# Side-chain swaps in an antibody Fv modelled against a bacterial lipoate–protein ligase

One helical aspartate stands out on the target, a bacterial lipoate–protein ligase: three side chains from the starting antibody's CDR-H2 converge on it. The light chain covers a neighbouring helix and loops. All structures and binding effects described here come from computation rather than measurement.

Target sequence: MHGEYKVPGGKLVVVDLEVKDGLLADVRLSGDFFLEPPEALDDINASLCGLPAESDETSIAAAVARALPSGAELFGFSPEAVAVTVRRALA

Starting Fv: VH: EVQLQQSGPELVKPGASVKMSCKASGYTFTSFPMHWVKQKPGQGLEWIGYIHPRYDYTKYNEKFKGKATLTSDKSSSTAYMELSSLTSEDSAVYYCARILPEDYWGQGTLVTVSA VL: DIVMTQSPATLSVTPGDRVSLSCRASQSVLNFLHWYRQKSHESPRLLIKYAKYLESGIPSRFSGSGSGSDFTLSINSVEPEDVGVYYCQNLVTDPITFGSGTKLEIK

Backbone model:
């Protein structure tokens, strides 16, 4: 499953994922945004795996925000942007 | 299989410090935060904080700032918690846990503070 | 801090009874509500994650419902092995907080 979201005034966010037993699986976030530290991308992907596929944008954004290390810098996207992108992949 | 093996029970005197360990196996240690939870005898569960081994980033419950210090050793896949300035209020079982996306708990380390 | 309020504090039942345990949060935790059971002298064990998803290996007699701030754990036919203390857990924000527990015991 695939979703894309061009953040207004920001960057392109792309997600590829599967749904297994009603839960998100094999989540791969990508795009032309910047993330510091870059290893935090693994933390975002891990935070999305195992979430219920029926989760709303608020729940998804909260999971992403909680997974980021303190002081992580997101340029051109946000946890909310990730949530929009994930919901688009599931539509 | 994921396992969290904690160090054995500690009997310590007031004012001392104690350092306990939690050795992880069966998963990539640096990919997930390690949480610590306190449980006094006959009481509920209290979150202390976590350490993310990839970054050595820690977050503490305000109640435990200055009491608990969380560290990790990536080469041995081991998380540590040190408790300082011990009092009888620190007598408890302490658990390490990996909470999400899957939940794994260590067996607990009993700390007894006795004069 | 989000306060998790569980009721009842103690529940005494007969095997085969259907029971419901309540957990109420002081503010919305969305669906980031988990249920644990702790048997005597054991570590907590996850039963239900995200309010309603049964953890692998947990019997189907357990179920969860609710969202936001009001949650219920149900056991449709209690068995003697279900004795223990049941905790709900907020995972939406830090600090992670647990309820005070419901002790389930057999008459």
């Amino acid at each position: 499953m695939h979703g894309e979201y061009k953040v207004p005034g920001g960057k392109l966010v792309v997600v590829d994922l599967e749904v297994k037993d009603g839960l998100l699986a094999d989540v791969r976030l990508s795009g032309d945004f910047f993330l510091e530290p870059p290893e935090a991308l693994d933390d975002i992907n891990a935070s999305l795996c195992g979430l219920p596929a029926e989760s709303d944008e608020t729940s998804i954004a909260a999971a992403v925000a909680r997974a980021l290390p303190s002081g992580a810098e997101l340029f051109g996207f946000s946890p909310e942007a990730v949530a929009v992108t994930v919901r688009r992949a599931l539509a | 299989e994921v396992q969290l093996q904690q160090s054995g029970p500690e009997l310590v005197k007031p004012g001392a410090s104690v350092k306990m360990s939690c050795k992880a196996s069966g998963y990539t240690f640096t990919s997930f935060p390690m949480h610590w939870v306190k449980q006094k005898p006959g009481q509920g569960l209290e979150w202390i904080g976590y350490i993310h081994p990839r970054y050595d980033y820690t977050k503490y419950n305000e109640k435990f700032k200055g009491k608990a210090t969380l560290t990790s050793d990536k080469s041995s896949s081991t998380a540590y918690m040190e408790l300082s300035s011990l009092t009888s209020e620190d007598s408890a079982v302490y658990y390490c846990a990996r909470i999400l996306p899957e939940d794994y708990w260590g067996q607990g380390t009993l700390v007894t503070v006795s004069a | 801090d989000i306060v998790m309020t569980q009721s009842p504090a103690t529940l005494s039942v007969t095997p085969g009874d259907r029971v419901s345990l309540s957990c109420r949060a002081s503010q919305s935790v969305l669906n980031f509500l988990h249920w644990y059971r702790q048997k005597s002298h054991e570590s907590p064990r996850l039963l239900i994650k995200y309010a309603k998803y049964l953890e692998s290996g947990i019997p189907s007699r357990f179920s969860g419902s609710g969202s936001g701030s009001d949650f219920t754990l149900s056991i449709n036919s209690v068995e003697p092995e279900d004795v223990g203390v049941y905790y709900c857990q907020n995972l939406v924000t830090d600090p992670i907080t647990f309820g005070s527990g419901t002790k389930l015991e057999i008459k």

Numbering is sequential along each chain, not by an antibody scheme. Binder residues are marked VH or VL, and unmarked residues belong to the target. Each variant is compared with the template, the best design up to that point.

## 1. VL p.Tyr53Ser

VL Tyr53, in CDR-L2, lies against Leu23 and Pro52 and hydrogen-bonds to Glu54. The swap to serine is expected to weaken the complex greatly and is not kept. The variant has no reliable pose, so its contacts are unknown. Serine retains a hydroxyl but probably lacks the reach and surface to replace the ring.

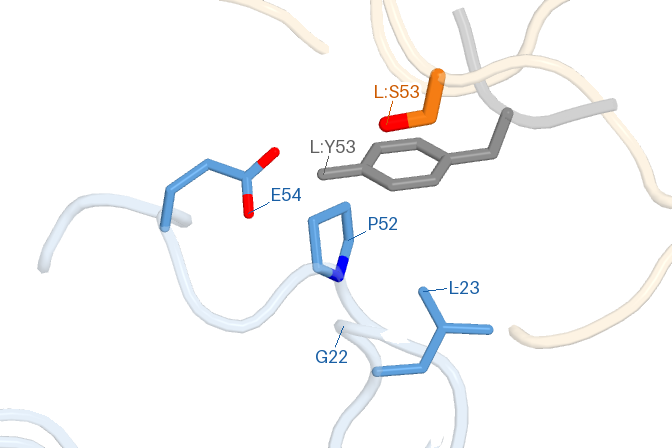
VL p.Tyr53Ser beside Leu23, Pro52 and Glu54, with the old side chain gray, the new one orange and target residues blue. In every panel, a dashed line is a polar contact in that particular model; the text goes by what most predictions agree on, which may be fewer bonds.

## 2. VH p.Tyr55Phe

VH Tyr55, in CDR-H2, contacts Pro37, Glu39, Asp43 and Pro69, and hydrogen-bonds to Asp43 and the Ala40 backbone. The predicted effect of phenylalanine on affinity is severely detrimental, and the template stands. The variant cannot be placed with confidence. Since only the hydroxyl is removed, its hydrogen bonds probably anchor this loop.

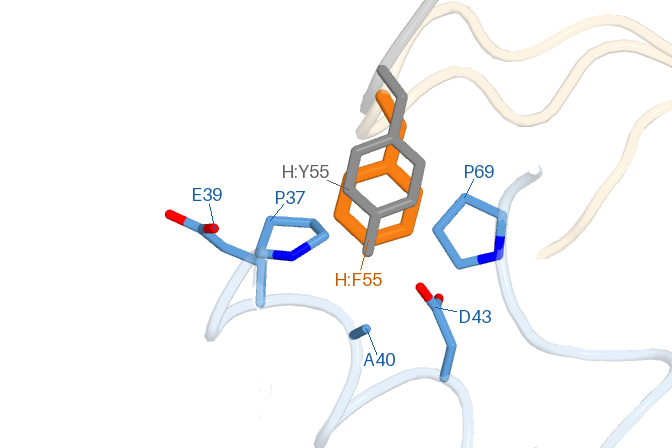
VH p.Tyr55Phe, laid onto the earlier design's pose, with Pro37, Glu39, Ala40, Asp43 and Pro69.

## 3. VL p.Phe32Tyr

VL Phe32, in CDR-L1, rests on the helical residues Ser59 and Ala63. Were the binder to take on tyrosine, the expected result would be a large loss of binding, so phenylalanine stays. No dependable pose emerges. The added hydroxyl may be too bulky or too polar for this patch.

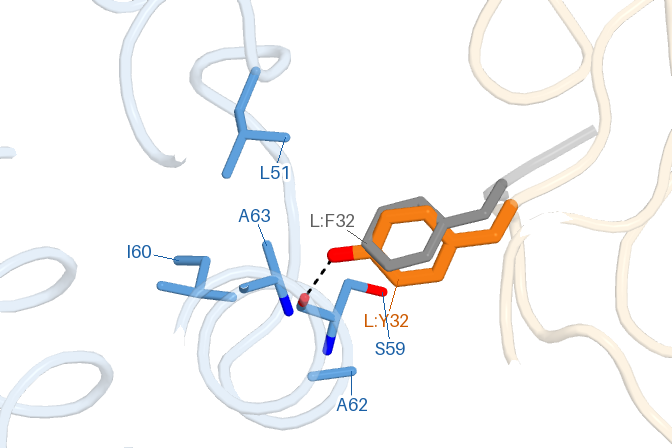
VL p.Phe32Tyr with Leu51, Ser59, Ala62 and Ala63.

## 4. VH p.His52Arg

VH His52, in CDR-H2, touches Asp43 and hydrogen-bonds to it. In our computational screen, arginine is predicted to strengthen binding, and this variant becomes the template. It forms a salt bridge with Asp43 and a hydrogen bond to the Ala67 backbone. The long, positively charged side chain likely helps by linking two helices.

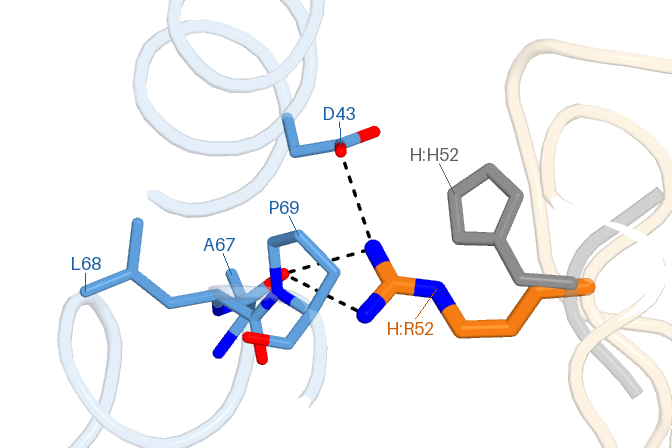
VH p.His52Arg with Asp43, Ala67, Leu68 and Pro69.

## 5. VL p.Asp94Glu

VL Asp94, in CDR-L3, forms a salt bridge with Arg66. With glutamate, predicted affinity falls below the template's, and the swap is dropped. The new residue only grazes Arg66. The charge is unchanged, so the extra methylene probably puts the carboxylate out of position.

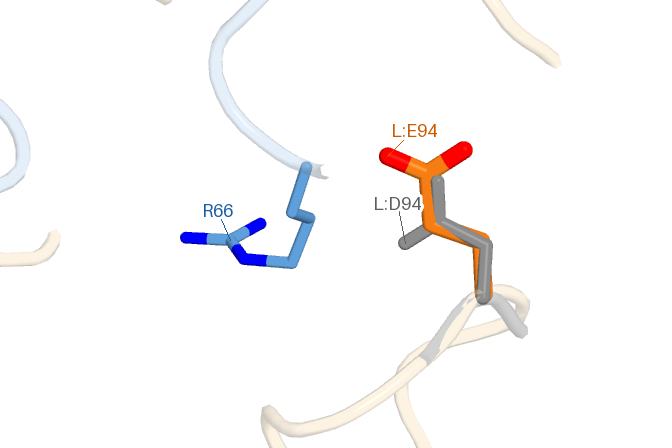
VL p.Asp94Glu with Arg66.

## 6. VL p.Phe32Asn

In the current template, VL Phe32 contacts Leu51, Ser59, Ala62 and Ala63. Asparagine is expected to weaken the complex and is not adopted. It makes no lasting contact with the target, presumably because a small amide cannot cover this largely nonpolar surface.

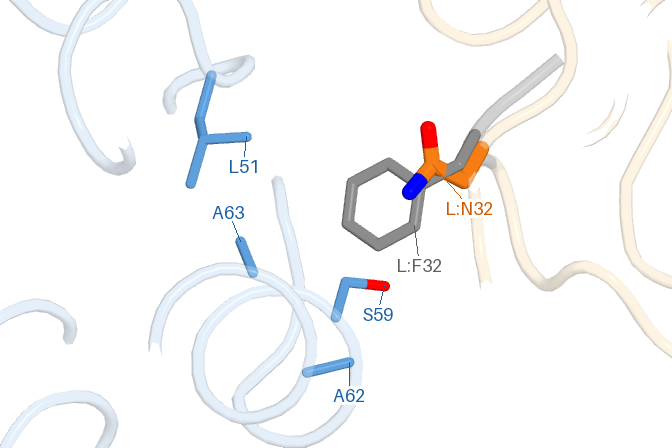
VL p.Phe32Asn with Leu51, Ser59, Ala62 and Ala63.

## 7. VL p.Asn31Ile

VL Asn31, in CDR-L1, only brushes Pro52, Ser55 and Ser59. The computed effect of isoleucine on affinity is beneficial, and the swap enters the template. Isoleucine settles against Pro52 and Ser59, although VL Phe32 loses contact with Leu51. A branched hydrocarbon probably fits beside the proline ring better than a loosely engaged amide.

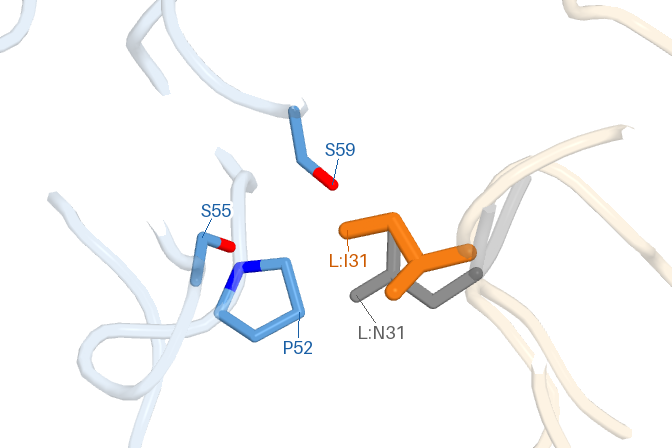
VL p.Asn31Ile with Pro52, Ser55 and Ser59.

## 8. VH p.Arg52Phe

VH Arg52 now pairs with Asp43 and hydrogen-bonds to the backbones of Ala67 and Leu68. Phenylalanine here would bring a predicted loss of binding, so arginine remains. The ring merely leans on Asp43, and VH Arg54 loses its salt bridge with Asp42. This oxygen-rich site appears to need a hydrogen-bond donor, ideally a charged one.

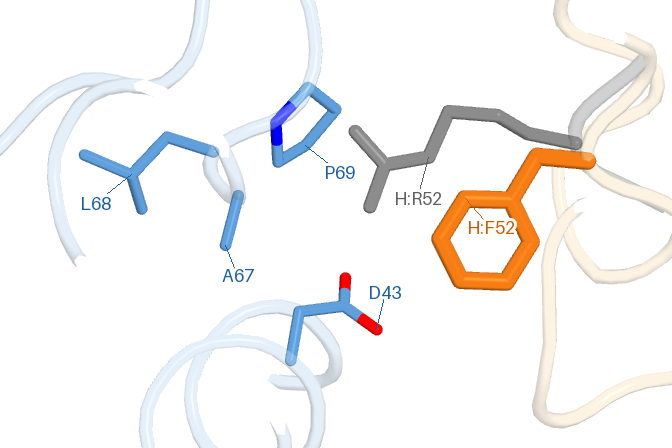
VH p.Arg52Phe with Asp43, Ala67, Leu68 and Pro69.

## 9. VL p.Phe32His

VL Phe32 now sits on Ser59, Ala62 and Ala63. Our screen predicts weaker binding with histidine, and the template is unchanged. Histidine touches Ala63 and hydrogen-bonds to the Ser59 backbone but misses Ala62. Elsewhere, VH Tyr55 gains contact with Glu39, while VH Arg52 loses its bond to Leu68. All three replacements so far are more polar than phenylalanine, suggesting that nonpolar packing matters more here than hydrogen bonding.

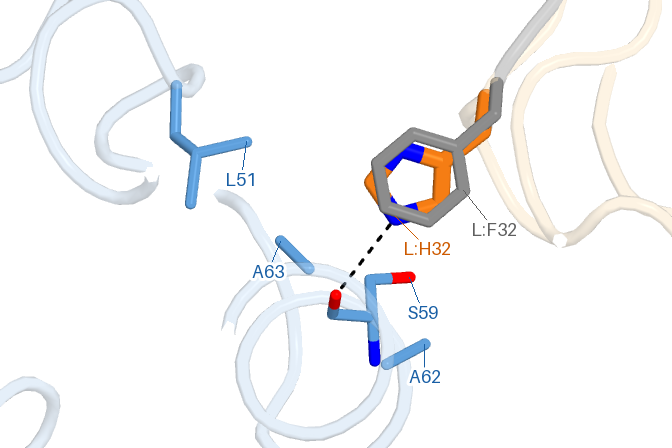
VL p.Phe32His with Leu51, Ser59, Ala62 and Ala63.

## 10. VH p.Asp103Asn

VH Asp103, in CDR-H3, has no persistent target contact. With asparagine, predicted affinity improves over the template, and the swap is carried forward. Asparagine also stays clear of the target, so contacts do not explain the gain. Removing a negative charge might help against an acidic target.

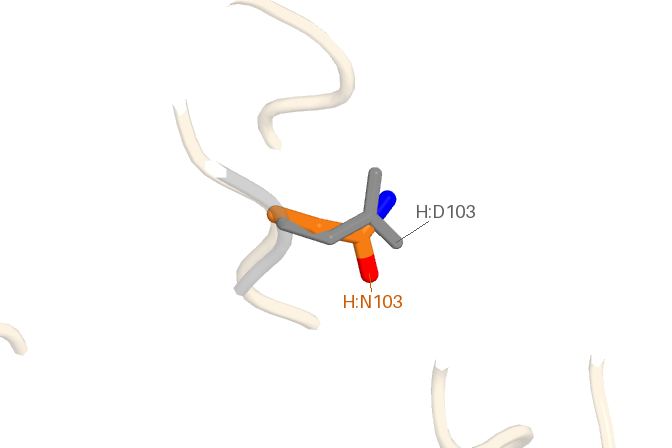
VH p.Asp103Asn, with no target residue close enough to be drawn.

## 11. VL p.Thr93Ser

VL Thr93, in CDR-L3, makes only glancing contact with Arg66. Serine is expected to leave the complex about as strong and is not taken up. It skims Arg66 in the same way, so the threonine methyl seems to contribute little.

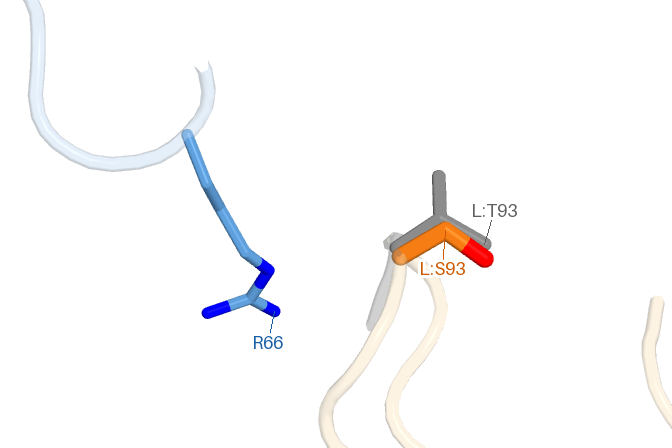
VL p.Thr93Ser with Arg66.

## 12. VL p.Ala51Ile

VL Ala51, in CDR-L2, does not engage the target consistently. The predicted effect of isoleucine on affinity is favorable, and the variant becomes the template. No steady contact appears to account for this. The larger side chain could support the neighbouring binding residues, but that is conjecture.

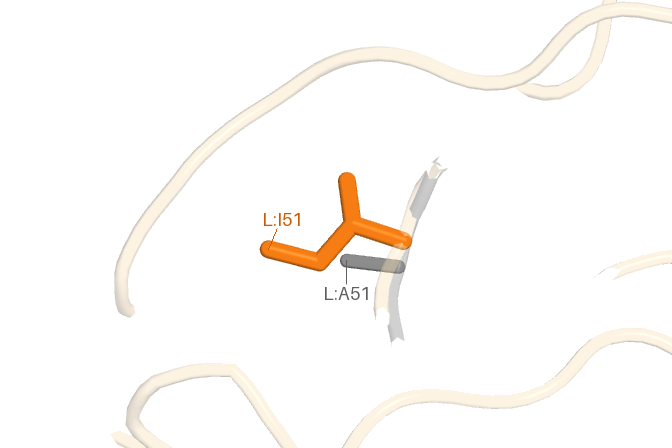
VL p.Ala51Ile, with no target residue near enough to be shown.

## 13. VH p.Pro101Trp

VH Pro101, in CDR-H3, lightly touches Ala46 and Cys49 in this template. Were it tryptophan, essentially no change in binding would be expected, and proline is retained. The indole spreads over Asp43, Ala46, Ser47 and Ala67. That added contact may be offset by the cost of covering polar groups or losing proline's rigidity.

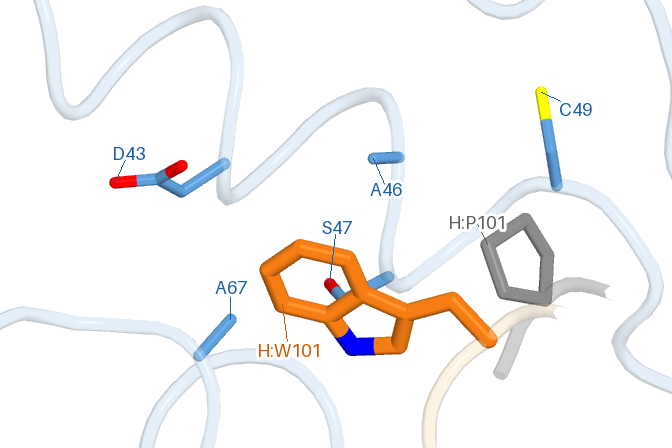
VH p.Pro101Trp with Asp43, Ala46, Ser47, Cys49 and Ala67.

## 14. VL p.Tyr50Phe

VL Tyr50, in CDR-L2, lies on the loop residues Leu51 and Pro52. Phenylalanine is predicted to leave binding much the same, and the template keeps tyrosine. Both contacts survive, which suggests that the ring does the work here, whereas VH Tyr55 also needs its hydroxyl.

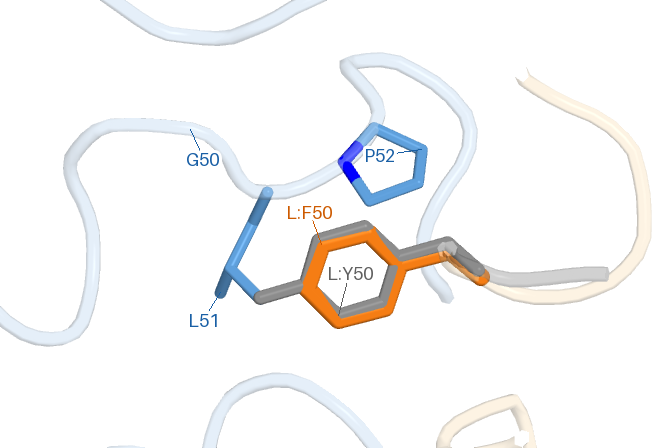
VL p.Tyr50Phe with Gly50, Leu51 and Pro52.

## 15. VL p.Tyr53Arg

VL Tyr53 still contacts Leu23 and Pro52 and hydrogen-bonds to Glu54. With arginine, computed affinity is diminished, and the swap is set aside. Arginine touches Gly22, Leu23 and Pro52, bonds to the Asp21 backbone and forms a salt bridge with Glu54. However, VL Lys52 loses its own bridge to Glu54, and VL Phe32 loses contact with Ala62. Arginine may simply compete with the lysine and, like serine, fail to reproduce the ring's fit.

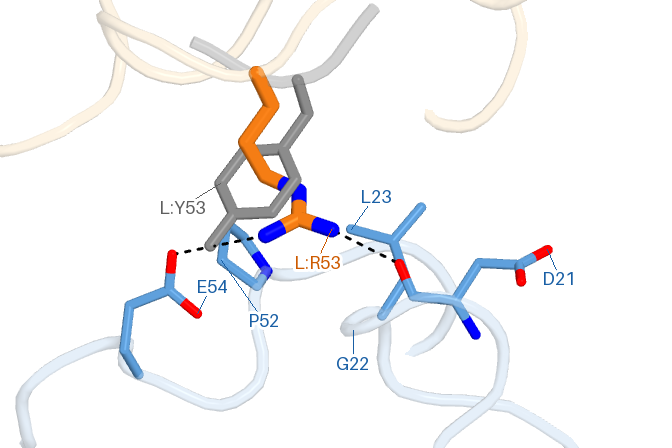
VL p.Tyr53Arg with Asp21, Gly22, Leu23, Pro52 and Glu54.

## 16. VH p.Arg54Lys

VH Arg54, in CDR-H2, rests on Glu39 and forms salt bridges with Asp42 and Asp43. Lysine is expected to leave the complex about equally stable and is not carried forward. It keeps the Glu39 contact and the Asp43 bridge, gives up Asp42 and hydrogen-bonds to the Glu39 backbone, while VH Tyr55 gains contact with Glu39. Either cation seems to suit this acidic helix.

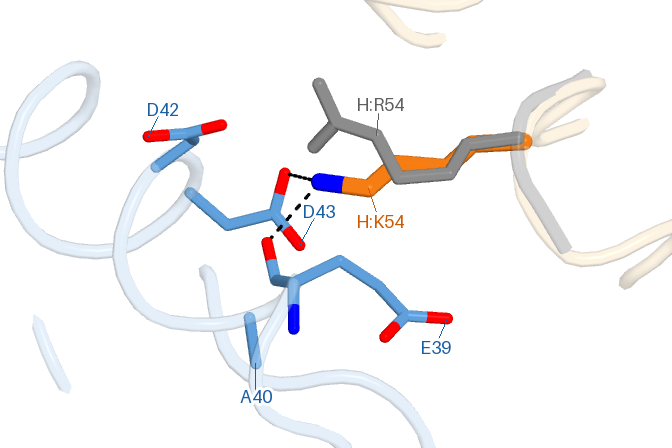
VH p.Arg54Lys with Glu39, Ala40, Asp42 and Asp43.

## 17. VL p.Lys52Arg

VL Lys52, in CDR-L2, forms a salt bridge with Glu54. No appreciable effect on affinity is expected from arginine, and lysine stays. The bridge persists, so the positive charge probably matters more than the group carrying it.

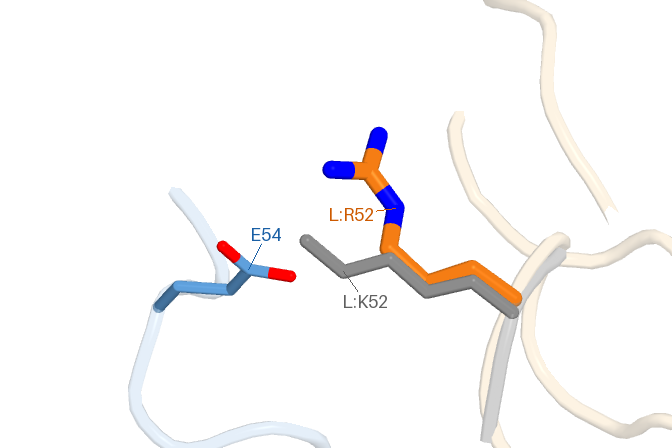
VL p.Lys52Arg with Glu54.

## The final design

The best design combines VH p.His52Arg + p.Asp103Asn with VL p.Asn31Ile + p.Ala51Ile. It is predicted to bind far better than the starting Fv, and its interface is modelled with confidence.

Final Fv: VH: EVQLQQSGPELVKPGASVKMSCKASGYTFTSFPMHWVKQKPGQGLEWIGYIRPRYDYTKYNEKFKGKATLTSDKSSSTAYMELSSLTSEDSAVYYCARILPENYWGQGTLVTVSA VL: DIVMTQSPATLSVTPGDRVSLSCRASQSVLIFLHWYRQKSHESPRLLIKYIKYLESGIPSRFSGSGSGSDFTLSINSVEPEDVGVYYCQNLVTDPITFGSGTKLEIK

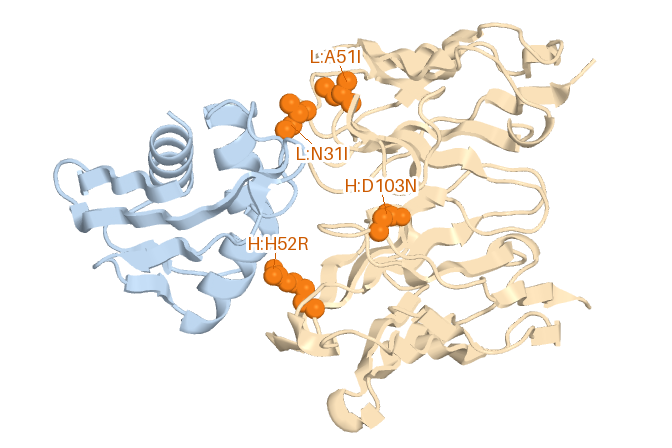
The final complex, with the target pale blue, the binder pale orange and the side chains that differ from the start as orange spheres.

## What this target wants from a binder

At the acidic helix, the predictions favor cations and hydrogen-bond donors: VH Arg52 linking Asp43 to the Ala67 backbone, arginine or lysine at VH position 54, and VH Tyr55 bonding to Asp43 and the Ala40 backbone.

From Leu51 to Ala63, they favor mostly nonpolar packing by VL Ile31, VL Phe32 and an aromatic ring at VL position 50. Glu54 is best met by VL Tyr53 together with lysine or arginine at VL position 52, and Arg66 by the short carboxylate of VL Asp94. VH Asn103 and VL Ile51 improve predicted binding without steady target contact.

The predictions argue against phenylalanine at VH position 52 or 55, more polar replacements for VL Phe32, serine or arginine in place of VL Tyr53, and lengthening VL Asp94. Extra contacts alone, as with tryptophan at VH position 101, need not improve predicted binding.